# Designing a nanobody against the FAD-binding domain of a dioxygenase component

The target is the FAD-binding FR-type domain of the 2-halobenzoate 1,2-dioxygenase electron transfer component from Burkholderia cepacia. Its site spans several strands, neighboring loops and a short stretch of helix, and mixes aromatic, polar and positively charged residues.

Target sequence: KSTMTGQMTEIDRGSSSTLQFTLAIDPSSKVDFLPGQYAQLRIPGTTESRAYSYSSMPGSSHVTFLVRDVPNGKMSGYLRNQATITETFTFDGPYGAFYLR

The binder is a 126-residue nanobody with three binding loops, CDR1 to CDR3.

Starting design: QVQLVESGGGSVQAGGSLRLSCAASGNVSSIDRMGWFRQAPGKEREGVAALLVLSGRTYYADSVKGRFTVSLDNAKNTVYLQMNSLKPEDTALYYCAARILDDDGDEPISKPEIYWGQGTQVTVSA

Co-folded model of the target and the binder:
């Protein structure tokens, strides 16, 4: 597994039940994952992480996540109410055996 | 806890079609991904088709692209696998699978849980 950082370039808060956001990573570090794998994202300002599925194409310098908005959720709450464009997030992965080749 | 029940397997001649169904029950609101795996005798289980529940995006193994279609009926919590142009090498035990990822609640899931159905046999004769 690899620990990486990415800078938020997009966040879509238009849905009351889901959040979608995109992180830009160093182009030379392209994330290599299989469809169905997930990453663990650190909740900013804490030592906790949450698991989310990659929802973008593998091999890109941009990675997209879909996140269920949970009442009183620590990460989903942060994404809904505090996260900003250009903010940096730490994540590691890929993980998971539920994938296709 | 999620329970998965497959149906629709059977025997068919090459070139034929079958439609598999998998009904999910239990804690279905936490499912993030559903899909189909298969295992032929003497081989490792392999992924066949999957979809992301939140987006509806679908994924297929190269060996089945263009022939198989996965779909979800959210109202029935049922995933389907439409298998067309079947070949003898598609013969296998087909498993429905569902994955639950972190729900960001008070007790978040530290490892995803994968739930499996009992399997339904598909046999394709030449």
């Amino acid at each position: 597994k690899s620990t990486m950082t990415g800078q938020m370039t997009e966040i879509d808060r238009g849905s009351s039940s889901t959040l979608q956001f995109t992180l830009a990573i160093d182009p030379s570090s392209k994330v290599d994952f299989l469809p169905g794998q997930y990453a663990q994202l650190r909740i900013p300002g804490t030592t906790e992480s949450r698991a989310y599925s990659y929802s973008s194409m593998p091999g890109s310098s941009h990675v997209t996540f879909l996140v269920r908005d949970v009442p009183n959720g620590k990460m989903s709450g942060y994404l809904r109410n505090q996260a900003t464009i250009t903010e940096t997030f730490t994540f590691d992965g890929p993980y998971g055996a539920f994938y296709l080749r | 806890q999620v329970q998965l029940v497959e149906s629709g397997g059977g025997s068919v001649q090459a070139g034929g079609s079958l439609r598999l169904s998998c009904a999910a029950s239990g804690n279905v609101s936490s499912i993030d991904r559903m899909g189909w795996f298969r295992q032929a005798p003497g081989k490792e289980r392999e992924g066949v088709a999957a979809l992301l529940v939140l987006s509806g995006r679908t994924y297929y193994a190269d060996s089945v692209k263009g022939r198989f279609t996965v779909s979800l009926d959210n109202a029935k919590n049922t995933v389907y696998l439409q298998m067309n142009s079947l070949k003898p090498e598609d013969t296998a035990l087909y498993y429905c699978a569902a994955r639950i990822l972190d729900d960001d609640g008070d007790e978040p899931i530290s490892k995803p849980e994968i739930y499996w159905g009992q399997g339904t046999q598909v046999t394709v004769s030449a």

Residues are numbered sequentially along each chain, not by an antibody scheme. Every replacement is in the binder, and each design is built from and compared with the best design so far. All structures and binding outcomes here are computed predictions, not measurements.

## 1. Leu54Phe/Asp102Ser

What is the expected effect of Leu54Phe/Asp102Ser on binding?

Result: Binding is expected to diminish. In the starting design, CDR2's Leu54 rests against the target's Thr18 and Leu66, and CDR3's Asp102 against its Arg50. The ring may crowd the first patch, while serine gives up a negative charge beside an arginine. The variant has no reliable placement on the target, so both explanations are inferences.

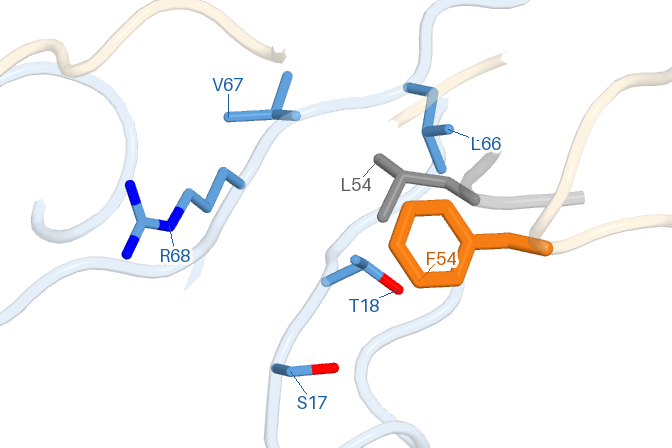
Leu54Phe near the target's Thr18, Leu66 and Arg68, with the old side chain gray, the new one orange and target residues blue. Throughout, dashed lines are the polar contacts of just the one model drawn; a bond that most other predictions lack is treated as absent in the text.

## 2. Leu54Asn/Arg99Leu/Asp104Tyr

True or false: Leu54Asn/Arg99Leu/Asp104Tyr would favor binding.

Result: False; it is predicted to disfavor binding. In CDR3, Arg99 hydrogen-bonds to the target's Gly36 backbone and Ser53. Asp104 forms a salt bridge with the target's Arg50 and hydrogen-bonds to the helical backbone of Lys74, Met75 and Ser76. Leucine and tyrosine are unlikely to reproduce these bonds, and Asn54 makes a greasy contact polar. The new interface is uncertain.

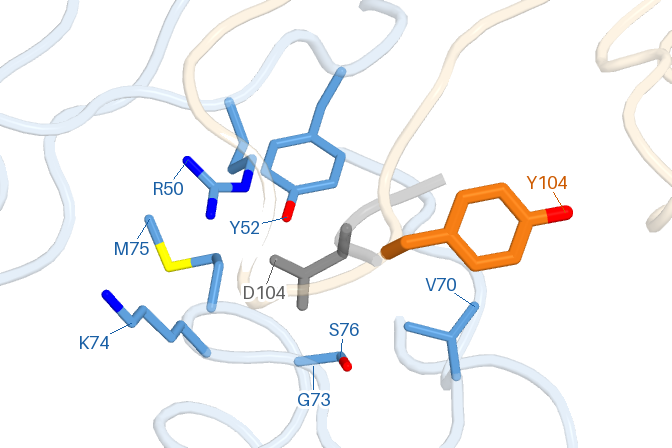
Asp104Tyr with the target's Arg50, Lys74, Met75 and Ser76.

## 3. Asp102Gln/Pro112Phe

With Asp102Gln/Pro112Phe, is binding tightened or loosened?

Result: Loosened, by the look of the prediction. CDR3's Pro112 lies against the target's Tyr38. Phenylalanine offers more surface but gives up proline's restraint on the loop, and Gln102 removes a negative charge near the target's Arg50. Without a dependable pose, either could be responsible.

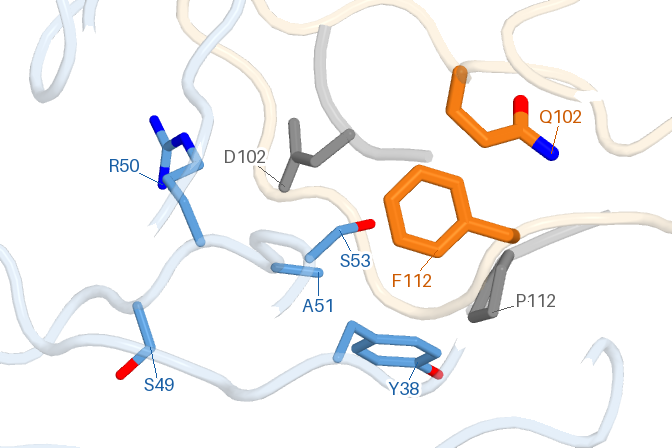
Pro112Phe and Asp102Gln near the target's Tyr38 and Arg50.

## 4. Arg57Asn/Ala97Trp/Pro112Leu

Does Arg57Asn/Ala97Trp/Pro112Leu strengthen the binder's hold on the target?

Result: No, predicted binding gets weaker. CDR2's Arg57 reaches the target's Ser55 backbone with a hydrogen bond, for which asparagine may be too short. Ala97, at the base of CDR3, touches the target's Phe98 and may have no room to become tryptophan. The proline beside the target's Tyr38 goes too, and the new contacts are unresolved.

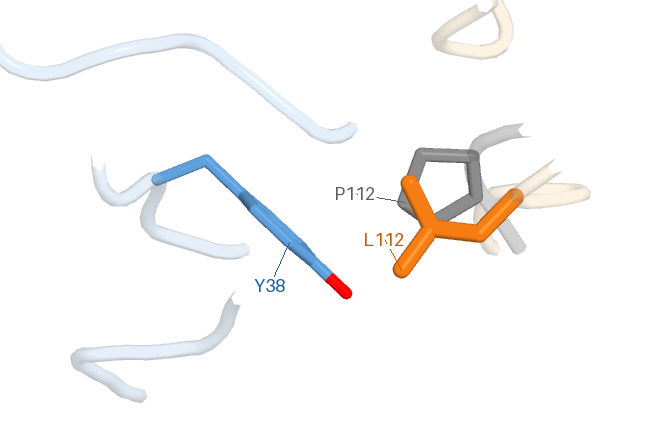
Pro112Leu beside the target's Tyr38.

## 5. Ser55Thr/Asp103Lys/Asp104Thr

Does Ser55Thr/Asp103Lys/Asp104Thr reduce the binder's affinity?

Result: Yes, predicted affinity decreases. The binder's Ser55 only grazes the target's Leu66, and Asp103 its Arg68 and Val70. Thr104, however, cannot keep the salt bridge to the target's Arg50, and Lys103 adds positive charge near that arginine-bearing surface. Charge is a plausible cause, though the variant cannot be placed with confidence.

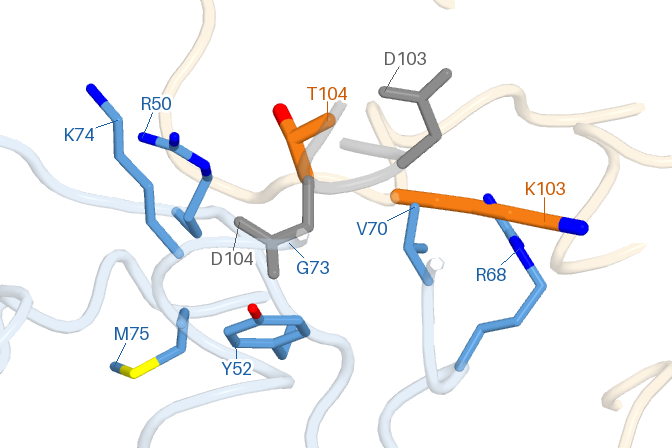
Asp104Thr and Asp103Lys near the target's Arg50, Arg68 and Val70, with the variant laid onto the earlier pose.

## 6. Tyr59Arg/Leu101Ile/Asp104Gly

How is Tyr59Arg/Leu101Ile/Asp104Gly expected to affect binding?

Result: It is expected to diminish binding. CDR2's Tyr59 covers the target's nonpolar Pro35 and Leu100, unpromising partners for arginine. CDR3's Leu101 nestles among the target's Tyr38, Ala51, Tyr52 and Ser53, where isoleucine's different branching may fit poorly. Gly104 removes the carboxylate altogether. No trustworthy pose helps separate these effects.

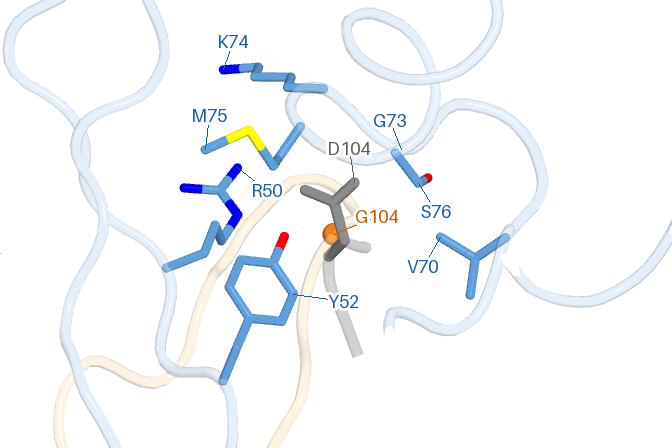
Asp104Gly with the target's Arg50, Lys74, Met75 and Ser76.

## 7. Ser30Tyr/Arg99Lys

True or false: relative to the best design so far, Ser30Tyr/Arg99Lys would favor binding.

Result: False; the prediction is for weaker binding. Lysine keeps Arg99's charge but lacks the flat, branched head that bridges the target's Gly36 and Ser53, so charge alone may not suffice. Tyr30 also adds bulk where CDR1 only brushes the target's Arg68. How this variant sits remains unclear.

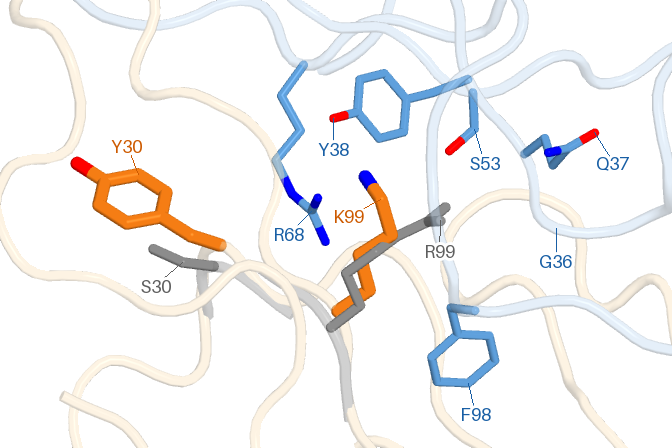
Arg99Lys and Ser30Tyr near the target's Gly36, Ser53, Arg68 and Phe98.

## 8. Ser29Gln/Asp102Phe/Asp104Arg

Does Ser29Gln/Asp102Phe/Asp104Arg tighten or loosen binding?

Result: It loosens binding in the model. CDR1's Ser29 has only marginal contact with the target's Arg68. The more drastic change is in CDR3, where both aspartates beside the target's Arg50 disappear and one becomes positive. Arginine seems ill-suited to a spot that welcomes a carboxylate, although no firm pose confirms this.

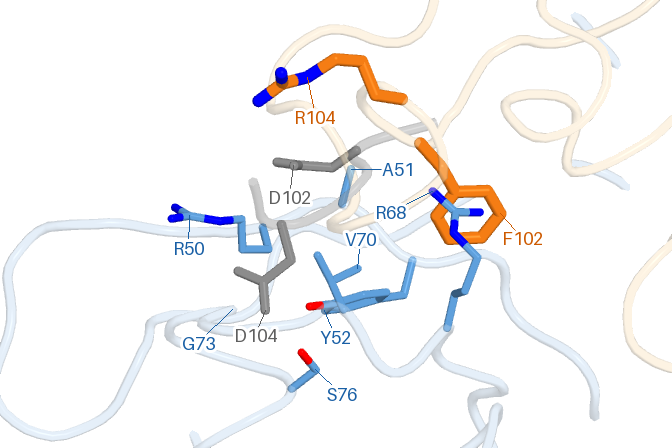
Asp104Arg and Asp102Phe near the target's Arg50, Tyr52 and Ser76, with the variant laid onto the earlier pose.

## 9. Leu101Lys/Asp102Lys

Does Leu101Lys/Asp102Lys strengthen how the binder holds the target?

Result: No, the modelled hold weakens. Lys101 brings a charge to leucine's niche by the target's Tyr38 and Tyr52, and Lys102 reverses the charge next to its Arg50. Burying a charge and opposing a like one could both be costly, but the resulting contacts are uncertain.

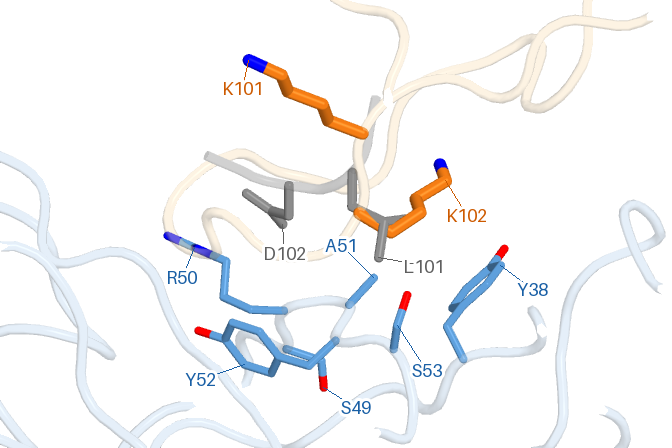
Leu101Lys and Asp102Lys near the target's Tyr38, Arg50 and Tyr52.

## 10. Arg33Ile/Arg99Phe/Gly105Thr

Does Arg33Ile/Arg99Phe/Gly105Thr lower affinity for the target?

Result: Yes, predicted affinity falls sharply. CDR1's Arg33 leans on the target's Gly36 and Phe98, and CDR3's Gly105 skims its Arg50. Phe99 cannot supply the side-chain hydrogen bonds to the target's Gly36 and Ser53, and threonine may restrict a turn that glycine allows. With no reliable pose, the loss cannot be assigned to one replacement.

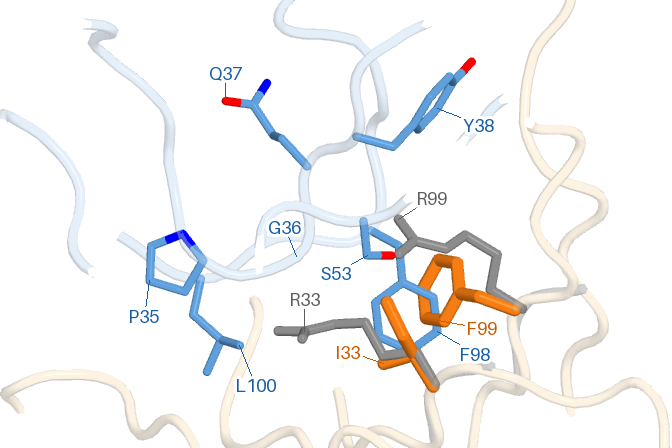
Arg33Ile and Arg99Phe near the target's Gly36, Ser53 and Phe98, with the variant laid onto the earlier pose.

## 11. Leu54Val/Tyr59His/Arg99Thr

What effect should Leu54Val/Tyr59His/Arg99Thr have on binding?

Result: Binding is expected to diminish. Every side chain shrinks. Valine may fall short of the target's Thr18 and Leu66, histidine offers less cover for its Pro35 and Leu100, and threonine probably cannot span its Gly36 and Ser53. These readings rest on the old contacts, since the new ones are unsettled.

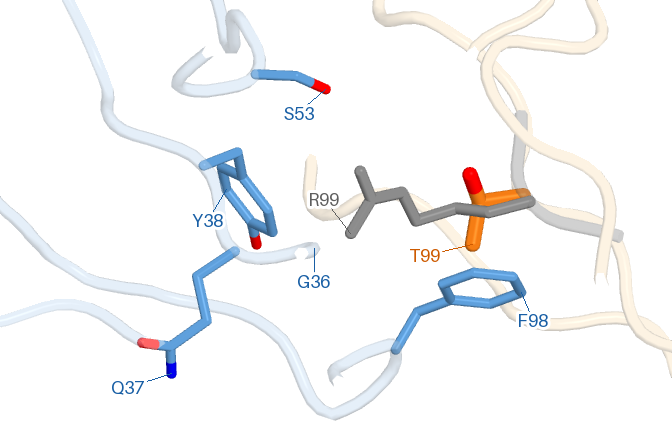
Arg99Thr with the target's Gly36, Ser53 and Phe98.

## 12. Asp32Phe/Leu101Ile/Asp102Phe

True or false: Asp32Phe/Leu101Ile/Asp102Phe would favor binding.

Result: False; it is computed to disfavor binding. CDR1's Asp32 hydrogen-bonds to the target's Ser53, which a phenyl ring cannot do. Ile101 reshapes the contact with the target's tyrosines, and Phe102 removes an acid near its Arg50. Extra nonpolar surface apparently does not compensate, though the pose is doubtful.

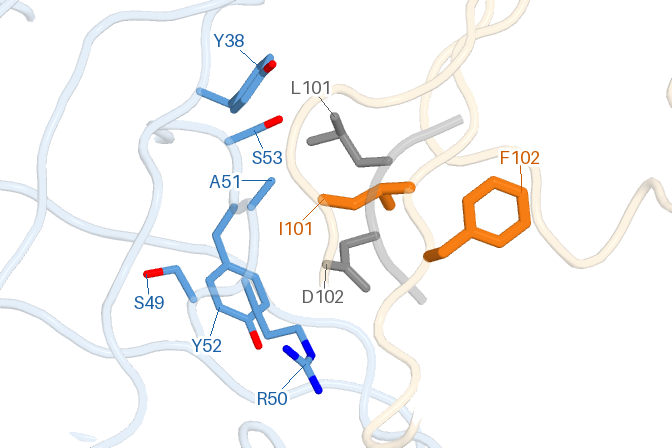
Leu101Ile and Asp102Phe near the target's Tyr38, Arg50 and Tyr52.

## 13. Leu54Gly/Ala97Phe

With Leu54Gly/Ala97Phe, is binding tightened or loosened?

Result: Greatly loosened, by the look of the model. Glycine leaves no side chain to meet the target's Thr18 and Leu66. The binder's new Phe97, like tryptophan earlier, may crowd the target's Phe98. The variant finds no convincing position, so either or both could matter.

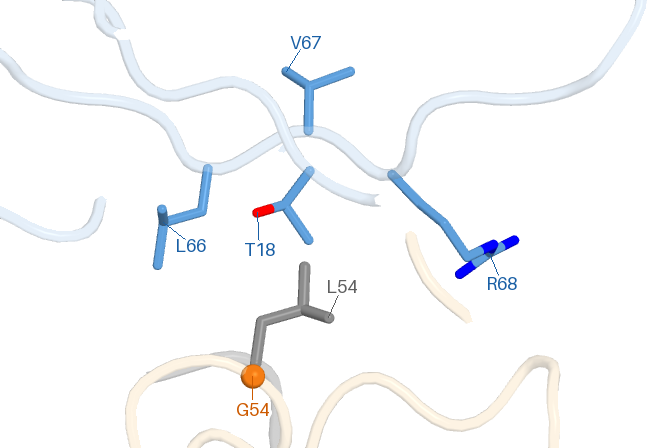
Leu54Gly near the target's Thr18 and Leu66, with the variant laid onto the earlier pose.

## 14. Asp32Asn/Pro108Arg

Does Asp32Asn/Pro108Arg strengthen the binder's grip?

Result: No, predicted binding gets weaker. Asparagine could still hydrogen-bond to the target's Ser53, but lacks aspartate's charge. CDR3's Pro108 rests against the target's Arg50, and replacing it may relax the loop's shape. The new arrangement is too uncertain to tell which matters.

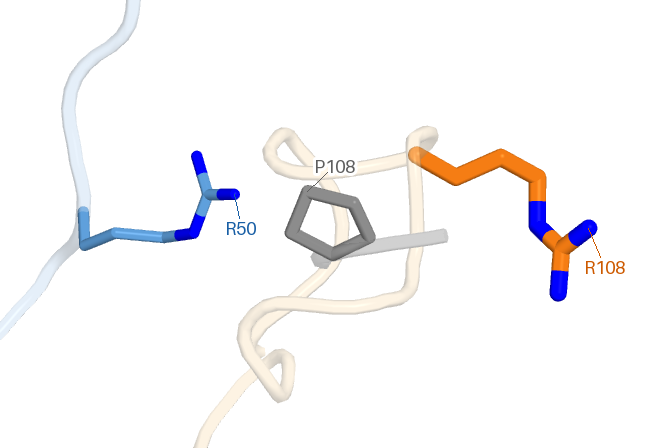
Pro108Arg beside the target's Arg50, with the variant laid onto the earlier pose.

## 15. Arg33Ile/Ile114Leu

Does Arg33Ile/Ile114Leu reduce the binder's affinity?

Result: No, predicted affinity rises greatly, and this becomes the best design so far. Ile33 keeps contact with the target's Phe98, though here not with Gly36. CDR3's Leu114 touches the target's Ala97 as well as the Phe98 that isoleucine already met. The binder's Ala50 also joins that ring, while Arg99 leaves it.

A more nonpolar pocket for Phe98 plausibly explains the gain, though neither replacement is tested alone. Since Ile33 also appears in design 10, that loss probably reflects its companions there.

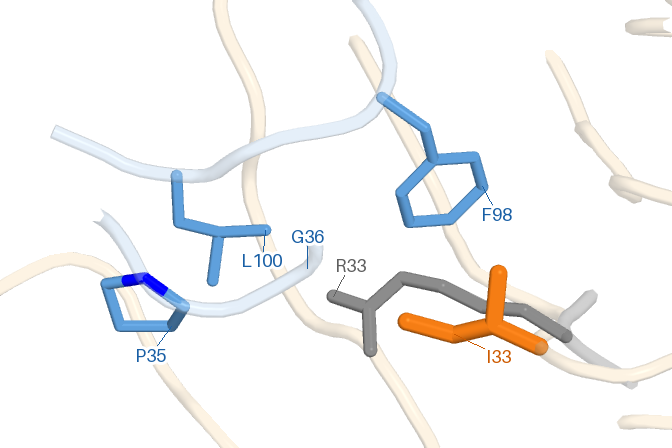
Arg33Ile with the target's Pro35, Gly36, Phe98 and Leu100.

## 16. Ser29Phe/Ile31Val/Gly35Ala

With Ile33 and Leu114 carried forward, what is the expected effect of Ser29Phe/Ile31Val/Gly35Ala?

Result: Binding is expected to diminish greatly. In CDR1, Phe29 keeps the backbone hydrogen bond that Ser29 now makes to the target's Arg68, and Val31 turns a faint contact with Arg68 into another such bond. Ala35 presses on the target's Phe98, which glycine only grazed. The binder's Ala50 shifts from that ring to the target's Leu100, while Arg99 returns to the ring and Asp102 meets the target's Arg50.

The added methyl may disturb the pocket, but these contacts do not clearly explain so large a loss.

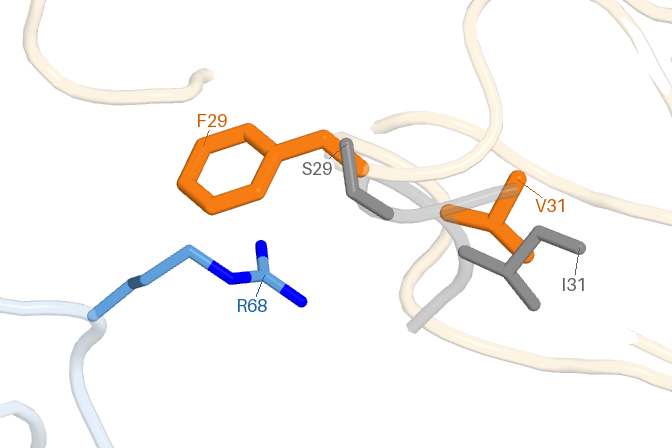
Ser29Phe and Ile31Val beside the target's Arg68.

## 17. Ser30Leu/Glu107Gly/Ile109Arg

True or false: relative to design 15, Ser30Leu/Glu107Gly/Ile109Arg would favor binding.

Result: True; predicted binding improves, and these replacements are kept. Leu30, like serine, only brushes the target's Arg68, and CDR3 position 107 makes no lasting target contact before or after. Arg109 trades isoleucine's contact with the target's Ala51 for one with its Arg50, against which the binder's Asp104 also gains packing.

Arginines can stack despite their like charges, and Asp104 may offset the repulsion. Glycine may also let the loop settle. The contacts alone do not establish the cause.

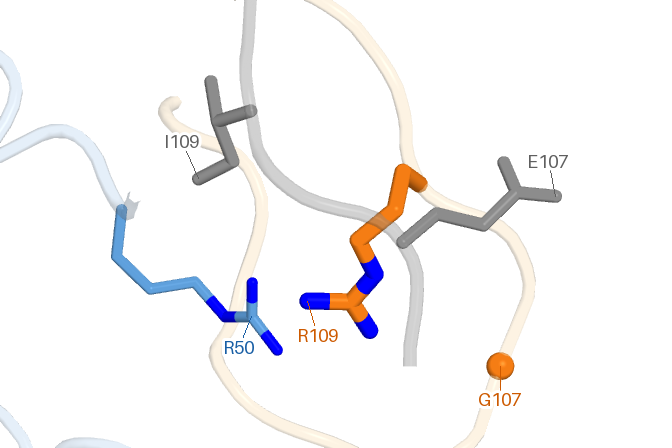
Ile109Arg and Glu107Gly near the target's Arg50, with the old binder laid onto the new pose.

## What this target wants from a binder

The best overall is design 17, carrying Ser30Leu/Arg33Ile/Glu107Gly/Ile109Arg/Ile114Leu. It is predicted to bind far better than the start, with a confidently modelled interface.

Final design: QVQLVESGGGSVQAGGSLRLSCAASGNVSLIDIMGWFRQAPGKEREGVAALLVLSGRTYYADSVKGRFTVSLDNAKNTVYLQMNSLKPEDTALYYCAARILDDDGDGPRSKPELYWGQGTQVTVSA

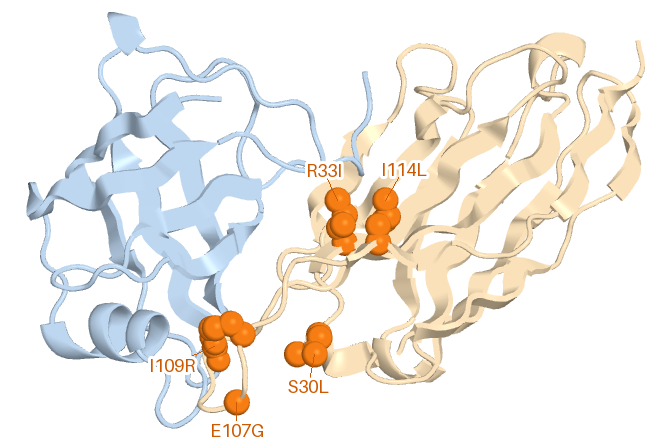
The final complex, with the target pale blue, the binder pale orange and side chains that differ from the start as orange spheres.

The predictions favor a nonpolar pocket around the target's Phe98, formed by the binder's Ile33, Phe37, Ala50, Ala97 and Leu114. They also favor keeping leucine at binder position 101 against the target's Tyr38 and Tyr52, leucine at 54 against its Leu66, Tyr59 over its Pro35, and Pro112 beside its Tyr38.

The favored polar anchors are the binder's Asp104, joining the target's Arg50 to the helical backbone of Lys74 through Ser76, and Arg99, bridging the target's Gly36 and Ser53. The binder's Asp32 also bonds to Ser53, and its Arg57 to the target's Ser55 backbone.

The predictions argue against replacing Asp104, Arg99, Leu101 or Leu54, putting large rings at binder position 97, or removing the acid at 102. Positive charge near the target's Arg50 is not ruled out, as Arg109 shows, but it accompanies a predicted gain only with the neighboring aspartates intact. Every design changes several residues, so these preferences are inferred from combinations.